The target was small ribosomal subunit protein bS16: MSLKIRLSRGGAKKNPHYRIVVADSRSPRDGRFIERVGTYHPLRPKDADDRVNLDLDRIRHWMERGANPTDRIKRFLVDAGVLPRPTKFGAVPASPAEPEDTAAEPTA

The starting binder was a nanobody, numbered sequentially along its chain: EVQLAESGGGLVEPGGSLRLSCAASGRTFKIVGMGWGRQAPGKQRELVATIYLLGETEYVDSVKGRFTISRDNAKNTVYLQMNSLKPEDTAVYYCNARWRLSGIKFEDSWGQGTQVTVSS

In silico complex, binder last:
Amino acid sequence: MSLKIRLSRGGAKKNPHYRIVVADSRSPRDGRFIERVGTYHPLRPKDADDRVNLDLDRIRHWMERGANPTDRIKRFLVDAGVLPRPTKFGAVPASPAEPEDTAAEPTA
Amino acid sequence: EVQLAESGGGLVEPGGSLRLSCAASGRTFKIVGMGWGRQAPGKQRELVATIYLLGETEYVDSVKGRFTISRDNAKNTVYLQMNSLKPEDTAVYYCNARWRLSGIKFEDSWGQGTQVTVSS
């Protein structure tokens, strides 16, 4: 079993809306997950207090138990001051990142 | 808001060791990282070591292998074990706490500092 912390599309289809969830990496396409640990609202202003919400206690709990955050979740954690920023060679923006996913679904 | 109290500084000979402690009080549940900075006379303050909420550590190159940061979460206390001290380590050492504001925003708080002097 491999646990991930990843984005999951929200239920309502009115605006892009994501849950941040802990899920088994093998979870079916139906989006089953173990726990919601945050939310992400990409259309809100970048400086809005509620654009990204993180339940840091629950995220810490699951990461201590082996859950791996996806790259997008890691970026949220870095921005929240919870993880170190990449060192000098990773800090420069400009690089086309491996095109993982802009909306970052789980595991792939 | 968070209050920080440093201790453990002093005078030590080159090659010696010191252990700094920093206890946090107040709204400690907002702390997402703690660390140490230092300011030598006539120089700007620089970060020396940080331990993040999830346990990762980061050090400035000049102290790697000599300094070790650790944390006791039950006491909200961070420690800096400084070994193999050199005269260029002489500085006022400040405890740093990174604490959460709102959303993913954070702010740094600094202690009053403790003097470390490495001299024969």

All structures and binding outcomes here were computed predictions, and none was measured in an assay.

## Mutant 1: CDR2

For L53F/E56I, predicted binding was higher, and this mutant became the parent. F53 kept the leucine's contacts with target L56, R60 and V82, reached D57, and gained a backbone hydrogen bond to R60. I56 replaced an acid against target P84, plausibly suiting that nonpolar ring better. Either substitution could have supplied the gain.

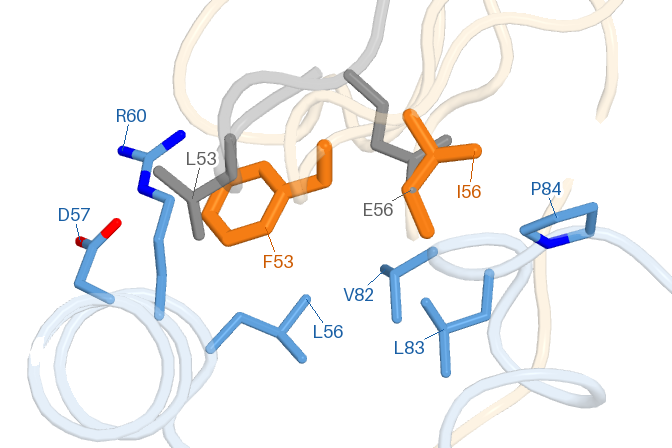
L53F/E56I beside target L56, D57, R60, V82 and P84, with old side chains gray, new ones orange and target residues blue. Dashes in these pictures mark polar contacts in a single prediction; only those that persist from model to model count as bonds in the text.

## Mutant 2: CDR2 and CDR3

Following L54R/S102Y, the target was predicted to be bound far worse than by the parent, with no reliable pose. Binder L54 had lain against target R60, M63, V82 and L83, where arginine would bring positive charge to a largely oily patch beside another arginine. S102 had hydrogen-bonded to target D49.

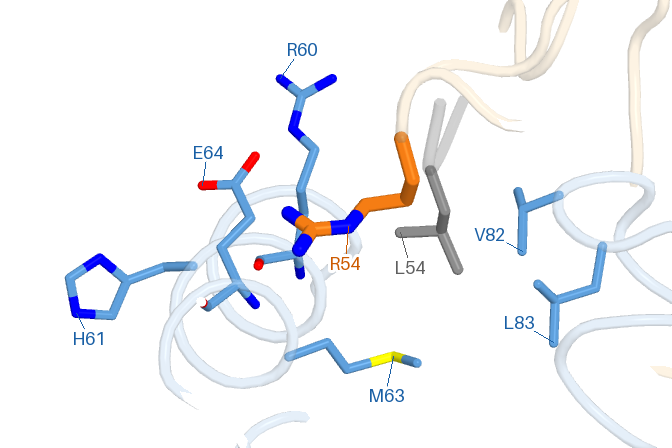
L54R, laid onto the parent's pose, near target R60, M63, V82 and L83.

## Mutant 3: CDR1 and CDR2

V32L/Y52W/E58D was likely a major setback, as the model could not place it with confidence. V32 had touched target V82, and Y52 had covered V82, L83 and P84, so larger replacements may have crowded that loop. E58D shortened a side chain that had reached target P84 and F89.

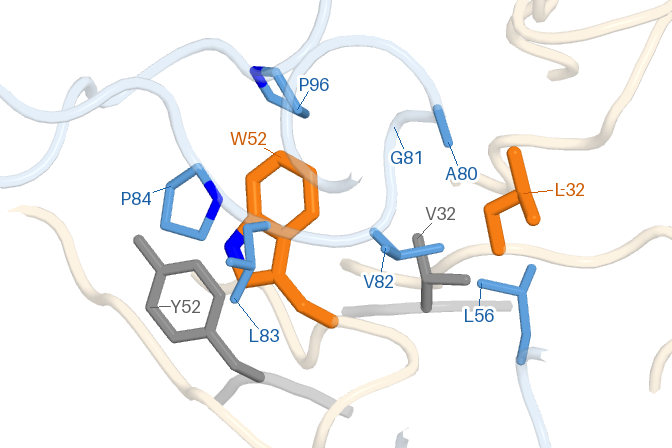
Y52W and V32L near target G81, V82, L83 and P84.

## Mutant 4: CDR2 and CDR3

Judged against the parent, the predicted hold of E58P/S102H/K105Y was far looser, and its pose was uncertain. S102 and K105 had engaged target D49 through a hydrogen bond and a salt bridge, the latter impossible for tyrosine. Proline at 58 may also have strained the backbone.

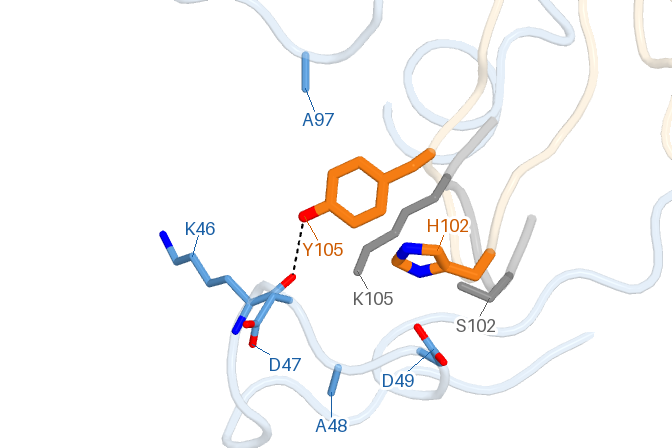
K105Y and S102H near target D47 and D49.

## Mutant 5: CDR2 and CDR3

With Y52I/Y59N/R100P, the modelled complex was much less stable and had no dependable arrangement. Y52 lost its ring, and proline could not reproduce the hydrogen bond from R100 to the backbone of target L54. Y59 had only grazed target F89.

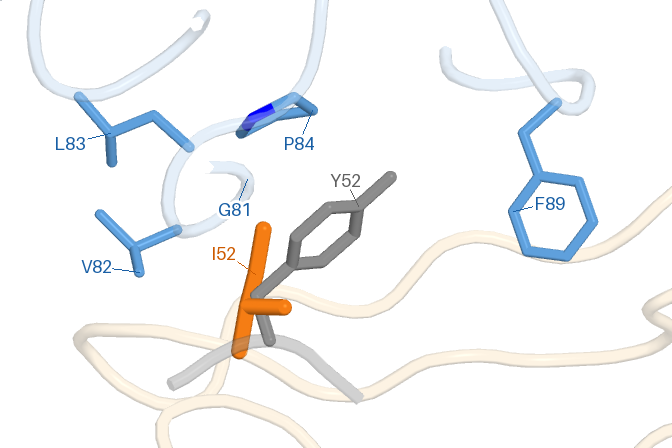
Y52I near target V82, L83 and P84.

## Mutant 6: CDR2 and CDR3

For Y52K/R98K/R100K, predicted binding was far lower, without a credible pose. The arginine replacements preserved charge, though R98 had touched target G81 and R100 target L54 and L56. Y52K was chemically more drastic, directing a charge toward a nonpolar loop, but was not tested alone.

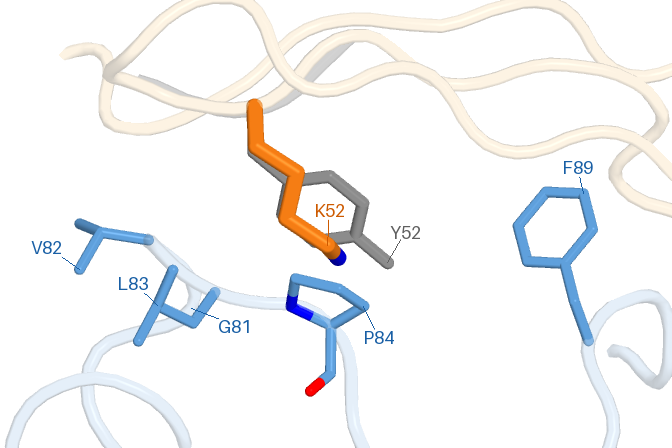
Y52K, laid onto the parent's pose, near target V82, L83 and P84.

## Mutant 7: CDR2 and CDR3

Following Y52V/S102N/K105R, the target was expected to be bound far worse, and no convincing pose emerged. Valine was probably too short to cover the loop as Y52 had. The other substitutions altered the binder's partners for target D49, although both remained polar.

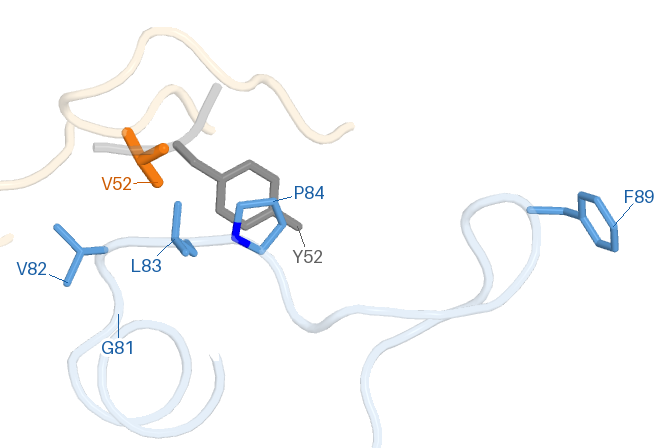
Y52V near target V82, L83 and P84.

## Mutant 8: CDR2

L54A/I56V was predicted to be a setback. V56 still met target P84, but A54 gave up target R60, M63, V82 and L83 and merely brushed E64. The backbone hydrogen bond of binder F53 moved from target R60 to V82. Lost hydrophobic packing at 54 seemed the likelier cause.

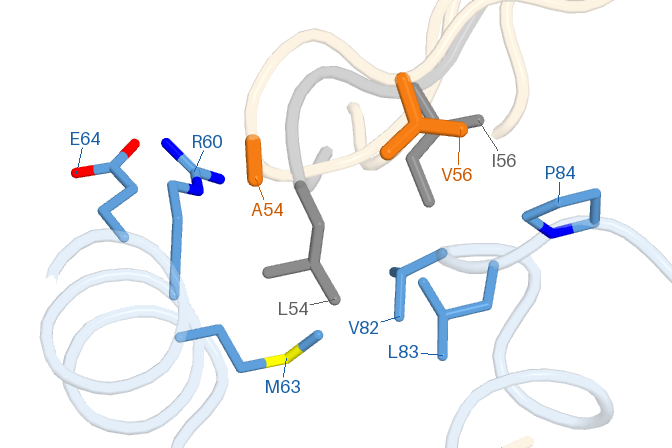
L54A/I56V near target R60, M63, E64, V82, L83 and P84.

## Mutant 9: CDR2

Compared with the parent, Y52M had a looser predicted hold. Methionine touched the same target residues, V82, L83 and P84, so contacts alone did not explain the loss. A flat, rigid ring may have fitted this surface better than a flexible chain.

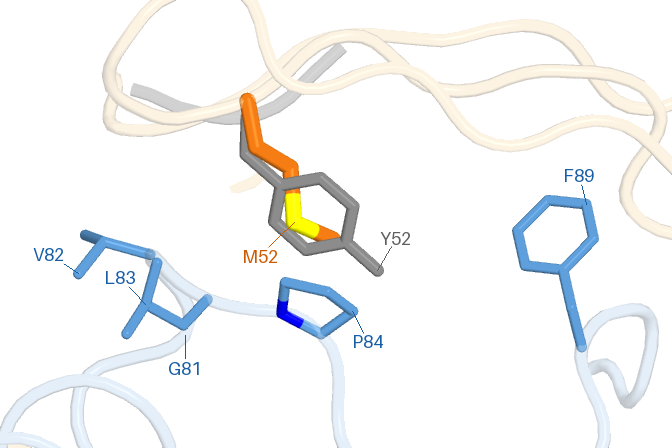
Y52M against target V82, L83 and P84.

## Mutant 10: CDR3

With G103Y, the complex was predicted to be more stable, and the substitution was carried forward. Glycine had made a backbone hydrogen bond with target D49. Tyrosine instead lay against target V52, D79 and A80 and hydrogen-bonded to the backbone of F76, apparently exploiting both ring and hydroxyl.

The pose shifted. Binder L54 gained target L77 and a backbone hydrogen bond with V82, while R98 and R100 lost their earlier contacts.

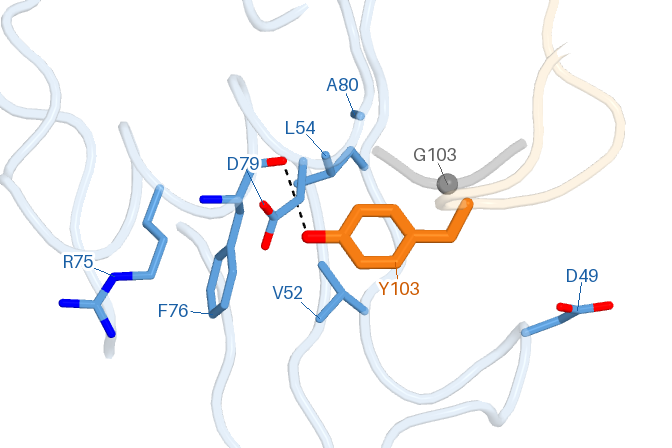
G103Y near target D49, V52, F76, D79 and A80.

## Mutant 11: CDR2 and CDR3

For F53L/L54M/Y103L, computed binding was much lower. In an altered pose, L103 left the tyrosine's site for target D49, and L53 lost target D57 and the hydrogen bond to R60. M54 traded target L77 for L56 and I59, so the missing aromatic rings were the more plausible cause.

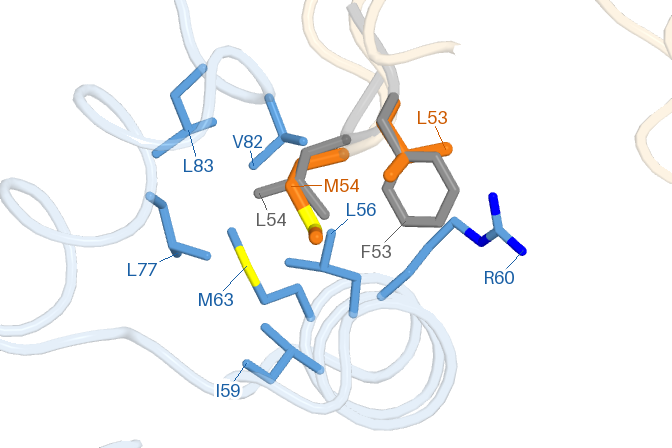
L54M and F53L near target L56, I59, R60, M63, L77 and V82.

## Mutant 12: CDR1 and CDR3

Following V32A/G33Y/I104N, the target was predicted to be bound better, making this the new parent. A32 kept target G81 but released V82, while Y33 and N104 only skimmed target G81 and D79, respectively. These contacts explained little. The benefit may have come from a shift in pose that brought I56 onto target L83 and Y103 onto target L54.

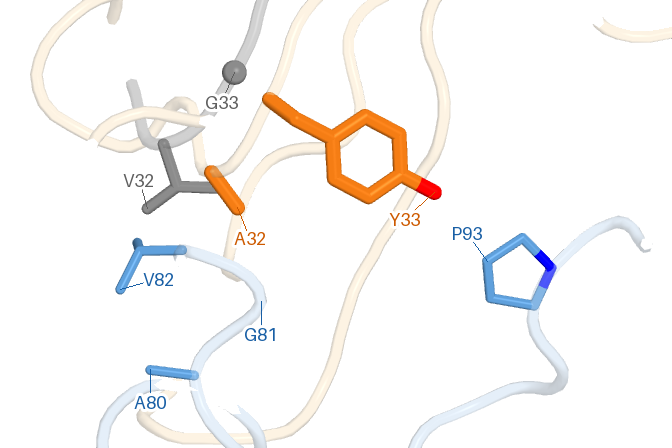
V32A and G33Y near target G81 and V82.

## Mutant 13: CDR2 and CDR3

T50P/E58F/K105F was likely a severe setback for binding. F58 kept target P84 and added V92, but the pose moved and I56 lost target L83. F105 abandoned the lysine's faint contacts with target D47 and D49. Neither residue at 50 touched the target steadily, though proline could have distorted the binder's strand.

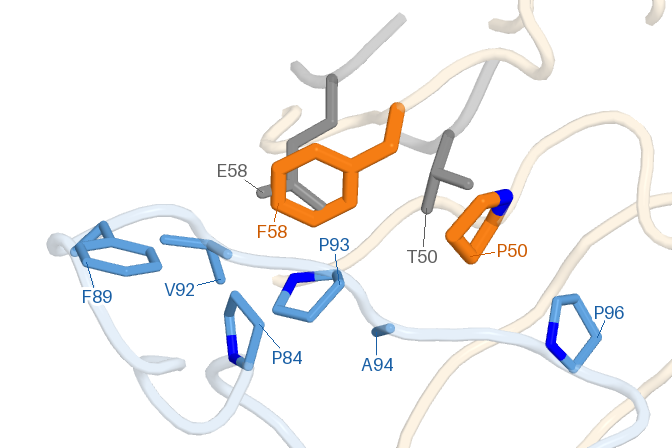
E58F and T50P near target P84, F89 and V92.

## Mutant 14: CDR2 and CDR3

Relative to the parent, F53L/R100G/Y103I had a far looser modelled hold. L53 and I103 lacked the hydrogen bonds their aromatic predecessors had made, and G100 lost target L56 and A80. As the pose shifted, binder L54 left target L77, V82 and L83, a loss that new framework contacts with target F89 and V92 apparently could not offset.

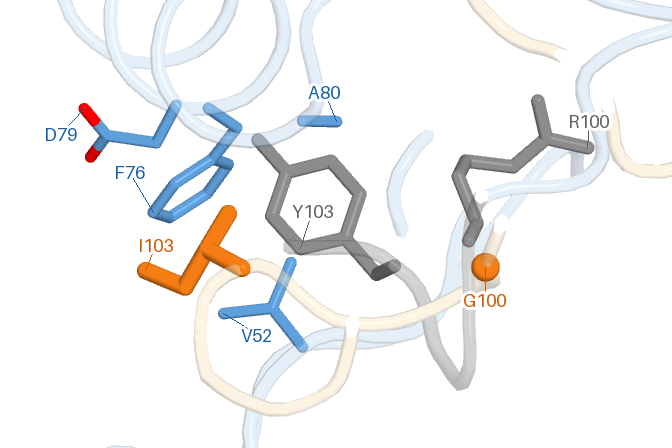
Y103I and R100G, with the parent laid onto the new pose, near target V52, F76, D79 and A80.

## Mutant 15: CDR2 and CDR3

With E58Q/R98Y/D108N, the modelled complex was about as stable as before, and the parent was retained. Q58 added target F89, Y98 grazed P93 and A94, and N108 hydrogen-bonded to the backbone of P93. These contacts with the target's tail may have been worth little, or been cancelled by I56 losing target L83.

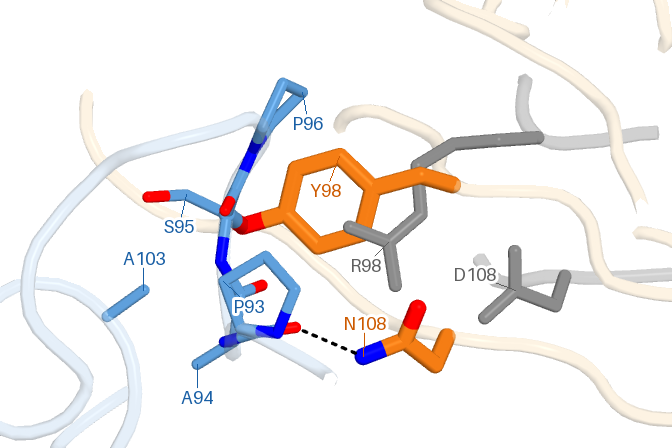
R98Y and D108N near target P93 and A94.

## Mutant 16: CDR1, CDR2 and CDR3

For A32W/L54F/S102R, predicted binding was far lower, leaving no trustworthy pose. All three side chains grew, at sites where the parent already touched target G81, the patch around M63, and D49, respectively. Crowding was a reasonable explanation, though no single culprit was established.

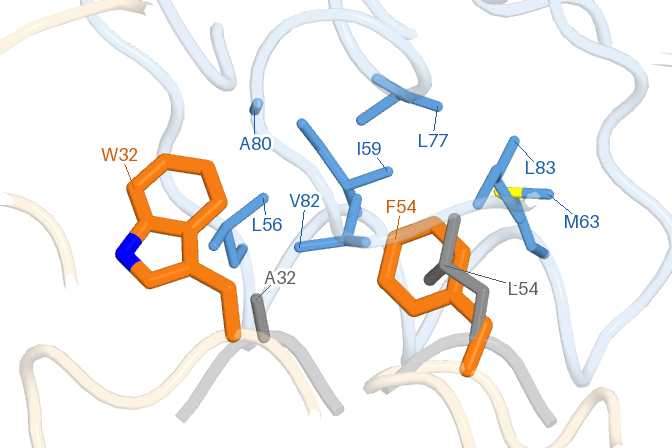
L54F and A32W near target M63, L77, A80, V82 and L83.

## Mutant 17: CDR2 and CDR3

Following I56P/R100L/K105R, the target was predicted to be bound better than by the parent, and all three were kept. P56 preserved contact with target L83 and P84, perhaps while stiffening CDR2. L100 kept target A80 but released L56, and R105 turned a faint contact with target D49 into a salt bridge.

The pose shifted, and binder K30 paired with target D57, which F53 no longer touched. Y103 lost its hydrogen bond to target F76 but now made one to D79. The salt bridges may have outweighed the losses.

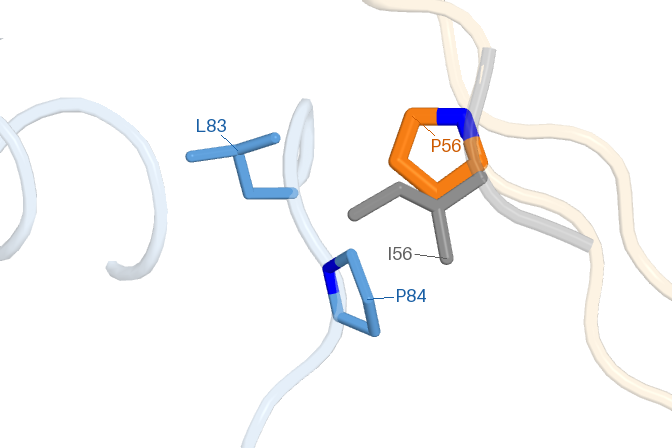
I56P against target L83 and P84.

## What the predictions favored

Mutant 17 was the best design overall, with a confidently modelled interface and far better predicted binding than the starting nanobody: EVQLAESGGGLVEPGGSLRLSCAASGRTFKIAYMGWGRQAPGKQRELVATIYFLGPTEYVDSVKGRFTISRDNAKNTVYLQMNSLKPEDTAVYYCNARWLLSYNRFEDSWGQGTQVTVSS

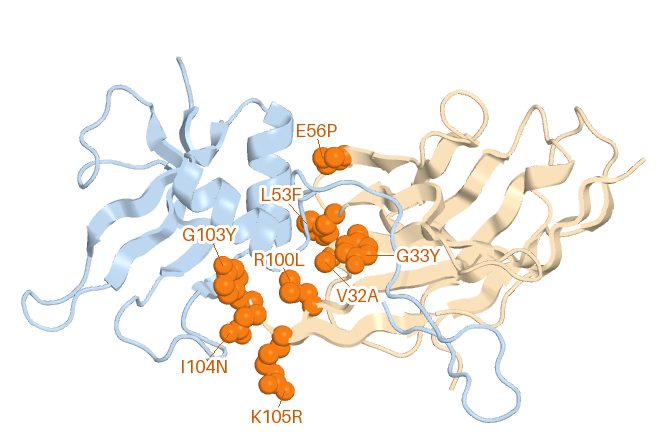
The final complex, with the target pale blue, the binder pale orange and side chains differing from the start as orange spheres.

The predictions favored a nonpolar CDR2 face over target L56, R60, M63, L77 and V82 through P84. This meant tyrosine at binder position 52, phenylalanine at 53, leucine at 54 and a nonpolar residue such as proline at 56. In CDR3 they favored tyrosine at 103, packed among target V52, L54, F76, D79 and A80 with its hydroxyl available for hydrogen bonding. Only the preferences at 52 and 103 rested on single substitutions.

Around this core, the best design used a small residue at 32 against target G81, L100 and F106 against target A80, and polar partners for the target's acids: S102 and R105 for D49, and K30 for D57.

The predictions argued against replacing Y52, exchanging the rings at 53 and 103 for aliphatic chains, or putting proline at 50 or 58. Every mutant that altered binder L54 or S102 also fared worse, though always alongside other substitutions. Added contacts with the target's tail brought no evident predicted benefit.